Engineer: The target is an Enterobacterales type II toxin-antitoxin system toxin of the RelE/ParE family: MASKVLWADKALSDRETIFESNDKVSGLSYAKSEDAKIKRAVSTIKRNNKVGRNDLDERGYVYVLPKRYKILYRLTEDHIFIERVFY

The starting nanobody is: QVQLQESGGGLVQPGGSLRLSCAASGFVFSIRDMYWVRQAPEKGLEWVSTIIAITGLAYYKDSVKGRFTVSRDNAKNTLYLQMNSLKPEDAAQYYCAAEDEDDPGEMGYRGQGTQVTVSS

Predicted complex (target, then binder):
């Protein structure tokens, strides 16, 4: 069971952009609520590494939050690598 | 375990300044959103400020905006609140809090607090 989550620089940038866009449109409370959905999804992936669909190569997964976000991640022997967050 | 200890409170005159500190341990400080809240006698808990880890941006309650500045020093695992132009209405027990590890977006446990008293 992979126990450590690593974020690619591009995934962190994705989160920052989403946060700033949501804050601009609807303010801090909304932006935090939306970012919390992303964080909870990553926690779910940490607890169940293969919860996402294996829609990429043999190690790549996509976890879809209904009507919200898609999280592209990759499994290694010891890590879960968060590659992208799509709005 | 999240551990937070506030300090820097005291008695000041109206118009004075104080700098509160919050020493943090037991979690990865640099990735956690942090909060300042306060509670005056016979009042509920009131949000004062939030600093967002992913963006580095700070947010303030309207009544303190322009007078208070939240900051963090990730090398020292310390959150600060610089309070300028203090008013009697700012007198309260001040707490820092970290984002809940298990329930993101929610404020987690807060420290013991530090008392700020503003005498007229």
């Amino acid at each position: 069971m992979a126990s450590k989550v690593l974020w690619a620089d591009k995934a962190l940038s994705d989160r920052e952009t989403i946060f700033e866009s949501n804050d601009k449109v609807s303010g801090l409370s909304y932006a935090k609520s939306e970012d919390a959905k992303i964080k909870r999804a990553v926690s779910t992936i940490k607890r169940n590494n293969k919860v996402g669909r294996n829609d990429l190569d043999e190690r790549g997964y996509v976890y879809v939050l209904p009507k919200r976000y898609k999280i592209l991640y990759r499994l290694t022997e010891d890590h879960i690598f968060i590659e992208r967050v799509f709005y | 375990q999240v551990q937070l200890q506030e300090s820097g409170g005291g008695l000041v005159q109206p118009g004075g300044s104080l700098r509160l500190s919050c020493a943090a341990s037991g979690f990865v400080f640099s990735i956690r959103d942090m909060y300042w809240v306060r509670q005056a006698p016979e009042k509920g808990l009131e949000w004062v400020s939030t600093i967002i880890a992913i963006t580095g941006l700070a947010y303030y309650k309207d009544s303190v905006k322009g007078r208070f500045t939240v900051s963090r020093d990730n090398a020292k695992n310390t959150l600060y609140l610089q309070m300028n132009s203090l008013k009697p209405e700012d007198a309260a027990q001040y707490y820092c809090a970290a984002e809940d590890e298990d329930d993101p977006g929610e404020m987690g446990y807060r420290g013991q607090g530090t008392q700020v008293t503003v005498s007229s």

Where do they meet?

Analyst: All structures and binding effects here are computed predictions rather than laboratory measurements. Numbering is sequential along each chain, not by an antibody scheme.

The site is helical. The binder's CDR2 covers a hydrophobic patch around target Leu12, Phe19 and Leu28, bordered by acidic Glu16, Glu20 and Asp23. CDR1 and CDR3 face a basic stretch containing target Lys32, Lys39 and Arg40.

Engineer: With that design as the baseline, what does Asp103Asn in CDR3 do?

Analyst: It is predicted to bind more tightly and becomes the baseline. The aspartate only grazes target Arg40, and the asparagine has no consistent partner. The mutation removes a negative charge, but the contacts don't explain the gain.

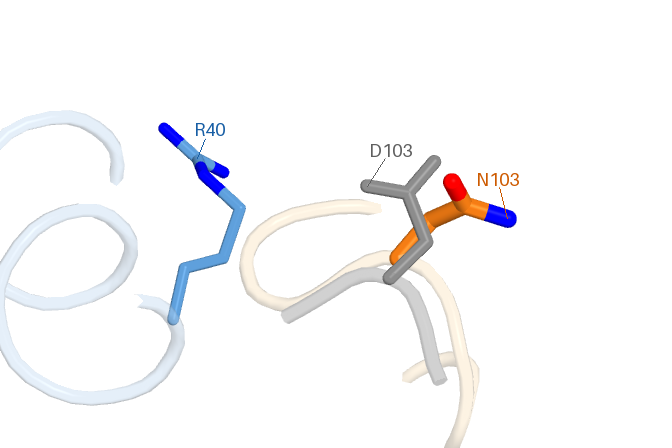
Asp103Asn near target Arg40, with the old side chain gray, the new one orange and target residues blue. These views use one predicted model apiece and draw its polar contacts as dashes; the text follows the consensus of the predictions, so the two can differ.

Engineer: And Pro104Gly, next door?

Analyst: Predicted binding is weaker, so proline stays. Its ring rests against target Ala36, Lys39 and Arg40, whereas glycine only brushes Lys32 and Ala36. Losing the ring probably costs both packing surface and loop rigidity.

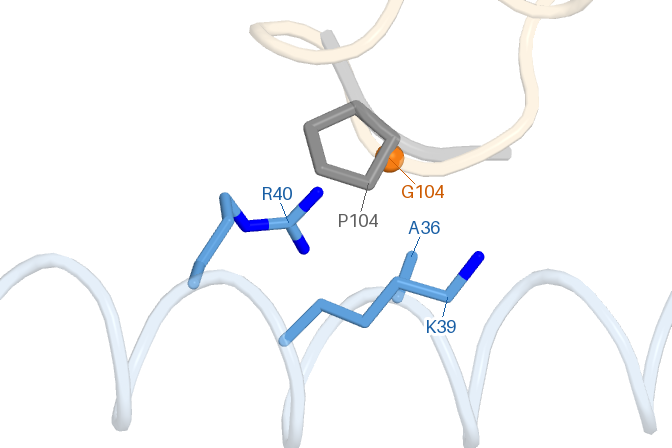
Pro104Gly with target Ala36, Lys39 and Arg40.

Engineer: What about Gly105Asp in the same loop?

Analyst: Predicted binding is about the same, and glycine stays. Where glycine skims target Lys32 and Ala36, aspartate packs against Ala36 and forms a salt bridge with Arg40. Binder Glu99 and the Pro104 backbone also engage target Lys32. The cost of stripping water from these charges may cancel the benefit.

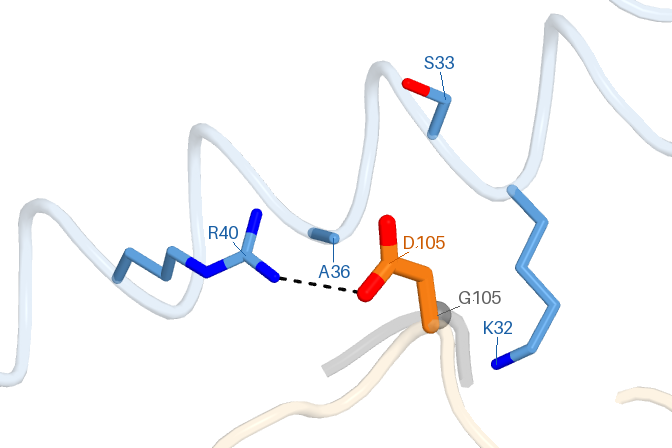
Gly105Asp with target Lys32, Ser33, Ala36 and Arg40.

Engineer: How does Thr55Ser in CDR2 fare?

Analyst: This mutant is predicted to bind far more weakly and is dropped. Threonine lies against target Phe19, but with serine the nanobody has no reliable placement. Serine lacks only a methyl group, which suggests that this small nonpolar surface matters beside the aromatic ring.

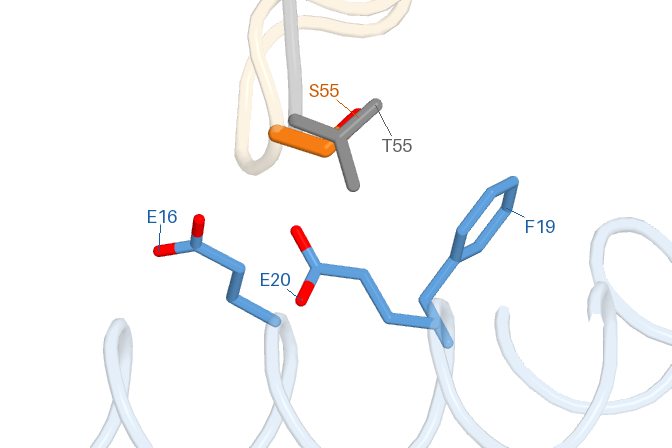
Thr55Ser with target Glu16, Phe19 and Glu20.

Engineer: And Ile54Leu beside it?

Analyst: Expected binding is essentially unchanged, so isoleucine remains. It contacts target Leu12, Arg15, Glu16 and Phe19, while leucine keeps only Arg15 and Glu16. An equally large hydrophobic side chain seems acceptable despite the lost contacts.

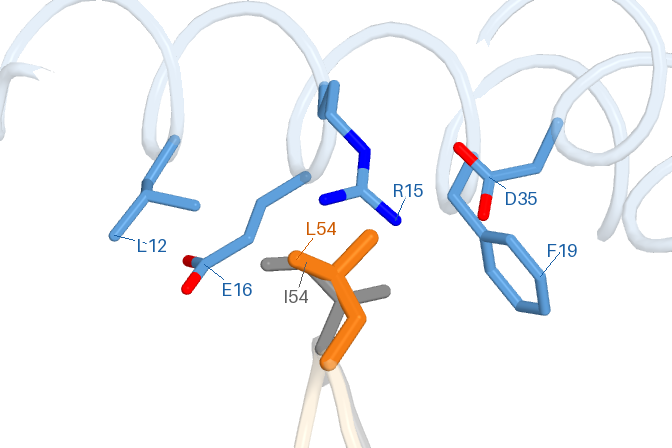
Ile54Leu with target Leu12, Arg15, Glu16 and Phe19.

Engineer: What happens with Ile52Leu, Thr55Trp and Tyr59Phe together in CDR2?

Analyst: They are predicted to make the nanobody bind far more weakly, and none is kept. In the baseline, Ile52 meets target Phe19, Leu28 and Lys32, Thr55 meets target Phe19, and Tyr59 lies against target Leu28 and Asp23, hydrogen-bonding to the latter. The mutant cannot be placed with confidence. Tryptophan's bulk, leucine's different branching or the missing tyrosine hydroxyl could each contribute, but their effects can't be separated.

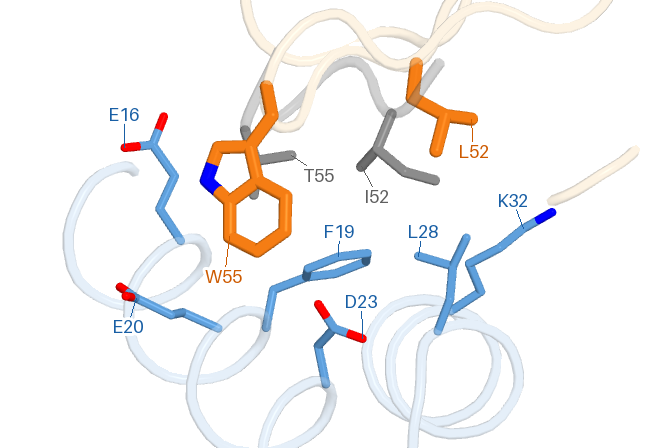
Thr55Trp and Ile52Leu with target residues including Phe19, Leu28 and Lys32.

Engineer: What does Ile54Lys do?

Analyst: Predicted binding is much weaker, and the baseline stands. Isoleucine's packing around target Leu12 and Phe19 gives way to an uncertain binding arrangement. A charged group is probably costly in this partly nonpolar spot, even with target Glu16 nearby.

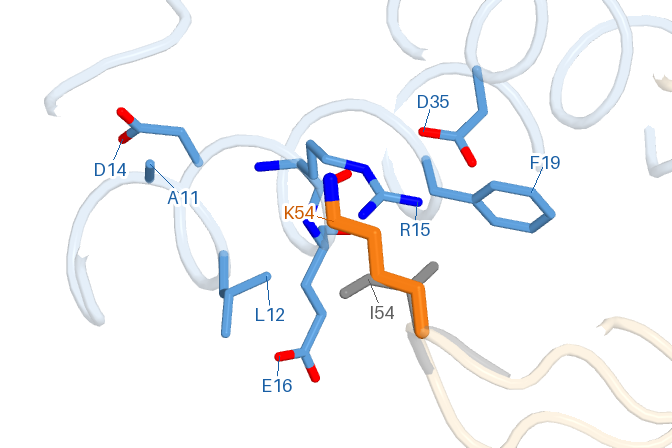
Ile54Lys laid onto the earlier design's pose, with target Leu12, Arg15, Glu16 and Phe19.

Engineer: And Leu57Arg, also in CDR2?

Analyst: This mutant is predicted to bind more tightly, so Arg57 joins Asn103 in the baseline. Leucine grazes target Glu20, while arginine lightly reaches both Glu20 and Asp23. A positive charge plausibly suits this acidic rim, though direct contact is marginal.

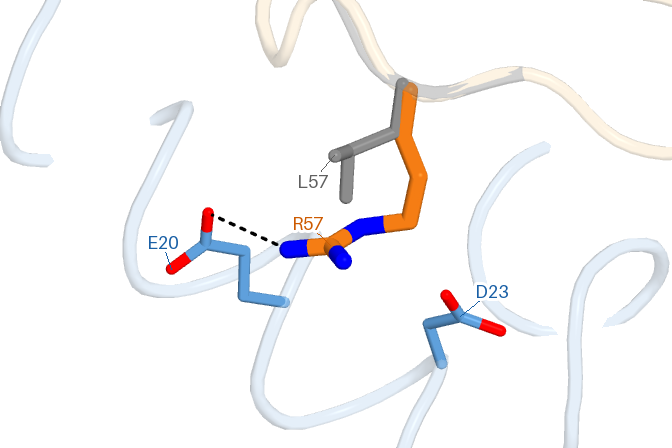
Leu57Arg with target Glu20 and Asp23.

Engineer: How does Arg57Tyr compare?

Analyst: It is predicted to bind more weakly, so arginine stays. Tyrosine packs against target Glu20 and hydrogen-bonds to it, a firmer contact than arginine makes. Attraction to the acidic pair may be worth more than a close neutral contact.

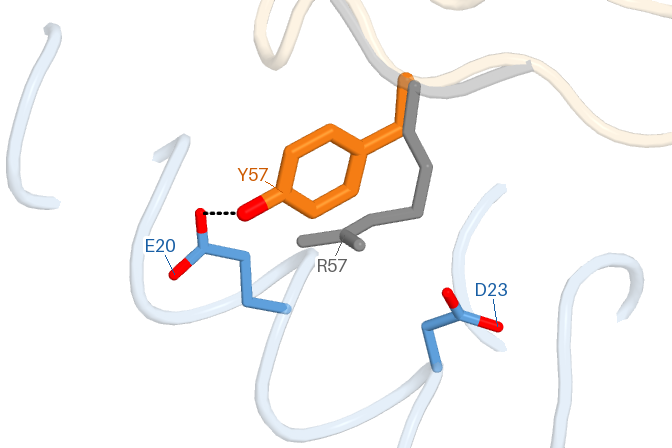
Arg57Tyr with target Glu20 and Asp23.

Engineer: What about Gly105Asp on this baseline?

Analyst: Again predicted binding hardly moves, and glycine is retained. Aspartate replaces faint contacts at target Lys32 and Ala36 with a salt bridge to Arg40. Target Lys32 gains contacts with binder Asp33 and Tyr35 but loses binder Ile52, and binder Asp33 sits near the like-charged target Asp35. These changes may offset one another.

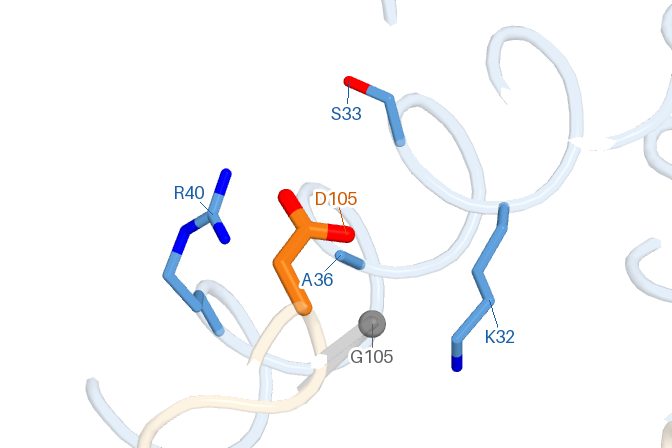
Gly105Asp with target Lys32, Ser33, Ala36 and Arg40.

Engineer: And Ile54Met?

Analyst: The prediction is far weaker binding, so it is set aside. Methionine keeps target Arg15, Glu16 and Phe19 but loses Leu12. Binder Asp33 also switches from target Lys39 to Lys32, which binder Glu99 now bridges too. Lost packing alone can't explain this, because leucine loses more and is tolerated. Methionine's longer, more flexible chain may fit poorly.

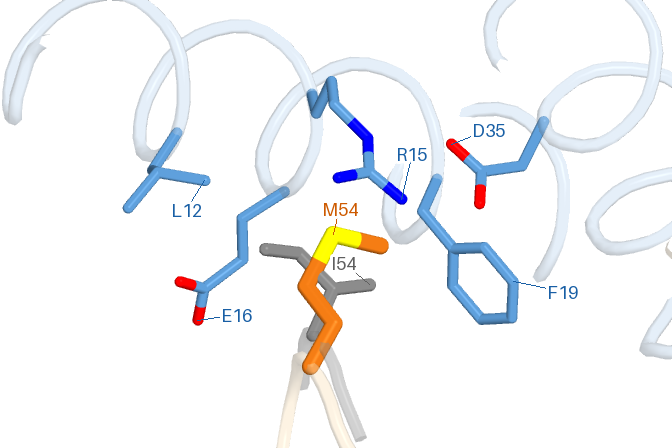
Ile54Met with target Leu12, Arg15, Glu16 and Phe19.

Engineer: Back in CDR3, what does Pro104Ser do?

Analyst: It is predicted to bind much more weakly and isn't kept. Serine retains packing with target Ala36 and Lys39 but loses Arg40, while binder Asp33 gains a salt bridge to target Lys32. As with glycine, the missing ring is a likely cause.

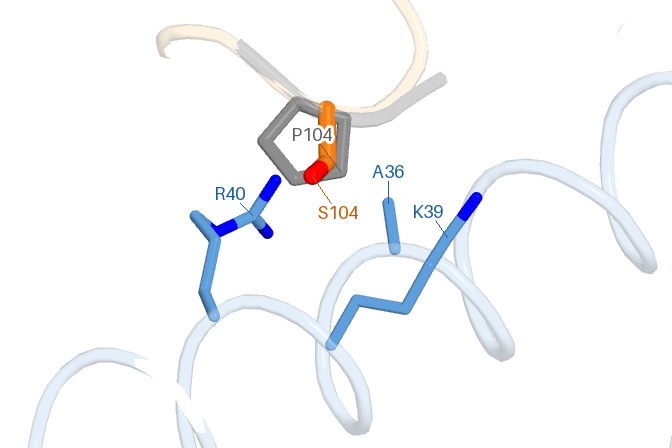
Pro104Ser with target Ala36, Lys39 and Arg40.

Engineer: How about Tyr59Ala in CDR2?

Analyst: Modelled binding weakens sharply, so tyrosine remains. Alanine loses the hydrogen bond and packing with target Asp23 and scarcely reaches Leu28, which also loses contact with binder Ile52. New contacts elsewhere, including binder Ile31 with target Leu12 and binder Glu101 with target Lys46, apparently don't compensate. Tyrosine's ring, its hydroxyl or both could matter.

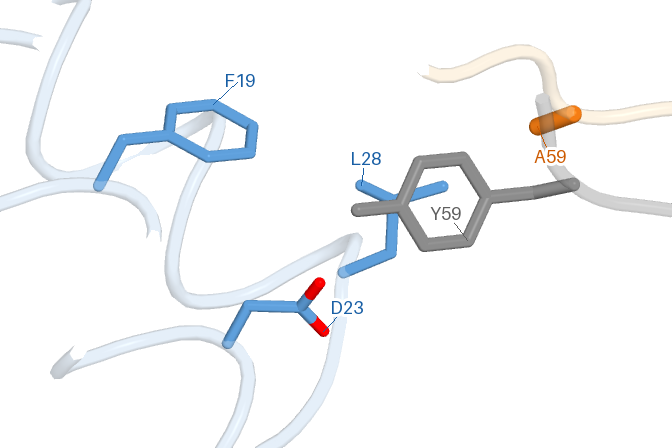
Tyr59Ala with target Phe19, Asp23 and Leu28.

Engineer: And Pro104Gln?

Analyst: This mutant is expected to bind far more weakly, leaving the baseline unchanged. Glutamine holds on to target Lys39 but loses Ala36 and Arg40. Binder Asp33 leaves target Lys39 and, along with binder Glu99, pairs with target Lys32. A longer polar chain seems no substitute for proline's compact, rigid shape.

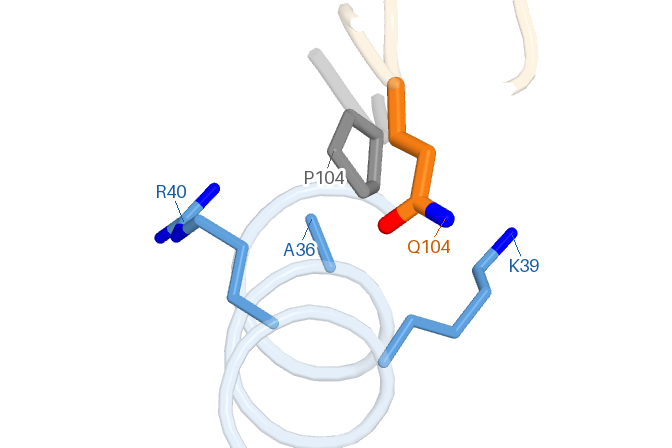
Pro104Gln with target Ala36, Lys39 and Arg40.

Engineer: What does Ile54Glu do?

Analyst: Far weaker binding is predicted, and isoleucine stays. No dependable arrangement replaces its packing between target Leu12 and Phe19, although target Arg15 offers an opposite charge. Taken with lysine, this suggests that the spot disfavors charge of either sign.

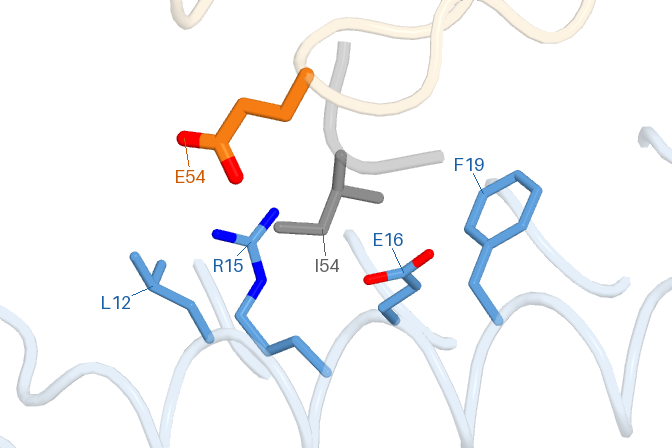
Ile54Glu laid onto the earlier design's pose, with target Leu12, Arg15, Glu16 and Phe19.

Engineer: What about Ile31Pro and Tyr35Glu in CDR1, combined with Thr55Val in CDR2?

Analyst: The combination is predicted to bind more tightly and becomes the baseline. Binder position 31 has no lasting target contact before or after. Glu35 turns tyrosine's hydrogen bond with target Lys32 into a salt bridge. Valine swaps threonine's hydroxyl for a methyl, keeping target Phe19 and adding packing against Glu16 and Glu20.

Elsewhere, the binder's Pro104 backbone gains a hydrogen bond to target Arg40, while binder Asp33 comes close to target Asp35, a possible repulsion. Charge pairing and fuller packing are plausible reasons for the gain, but no single mutation can be credited.

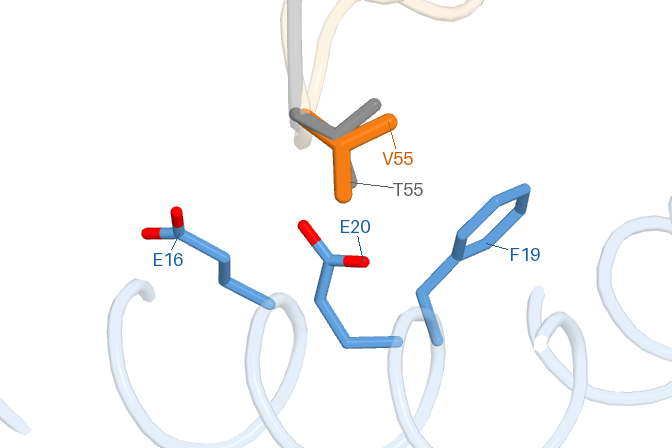
Thr55Val with target Glu16, Phe19 and Glu20.

Engineer: Which design comes out best overall?

Analyst: The one carrying Ile31Pro, Tyr35Glu, Thr55Val, Leu57Arg and Asp103Asn: QVQLQESGGGLVQPGGSLRLSCAASGFVFSPRDMEWVRQAPEKGLEWVSTIIAIVGRAYYKDSVKGRFTVSRDNAKNTLYLQMNSLKPEDAAQYYCAAEDEDNPGEMGYRGQGTQVTVSS

It is predicted to bind far more tightly than the start, with moderate confidence in the modelled interface. In this complex, binder Arg57 forms salt bridges with target Glu20 and Asp23.

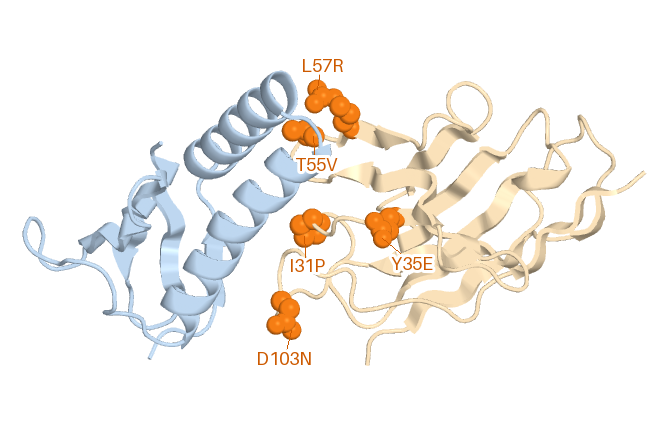
The whole final complex, with the target pale blue, the binder pale orange and side chains that differ from the start as orange spheres.

Engineer: So what does this target want from a binder?

Analyst: Around target Phe19, the predictions favor compact, branched hydrophobic side chains on the binder: Ile52, isoleucine or leucine at 54, and Val55, though valine's support comes from a combined mutant. At the acidic rim, they favor binder Arg57 facing target Glu20 and Asp23, and binder Tyr59 spanning target Asp23 and Leu28.

Along the basic stretch, they favor binder Pro104 against target Ala36, Lys39 and Arg40, with neutral Asn103 beside it. The best design also pairs its acidic Asp33 and Glu99 with target Lys39, and its Glu35 with target Lys32.

The predictions argue against charge or methionine at binder position 54, serine at 55, alanine at 59 and replacing Pro104. They also caution that an added salt bridge, as with Asp105, need not tighten binding.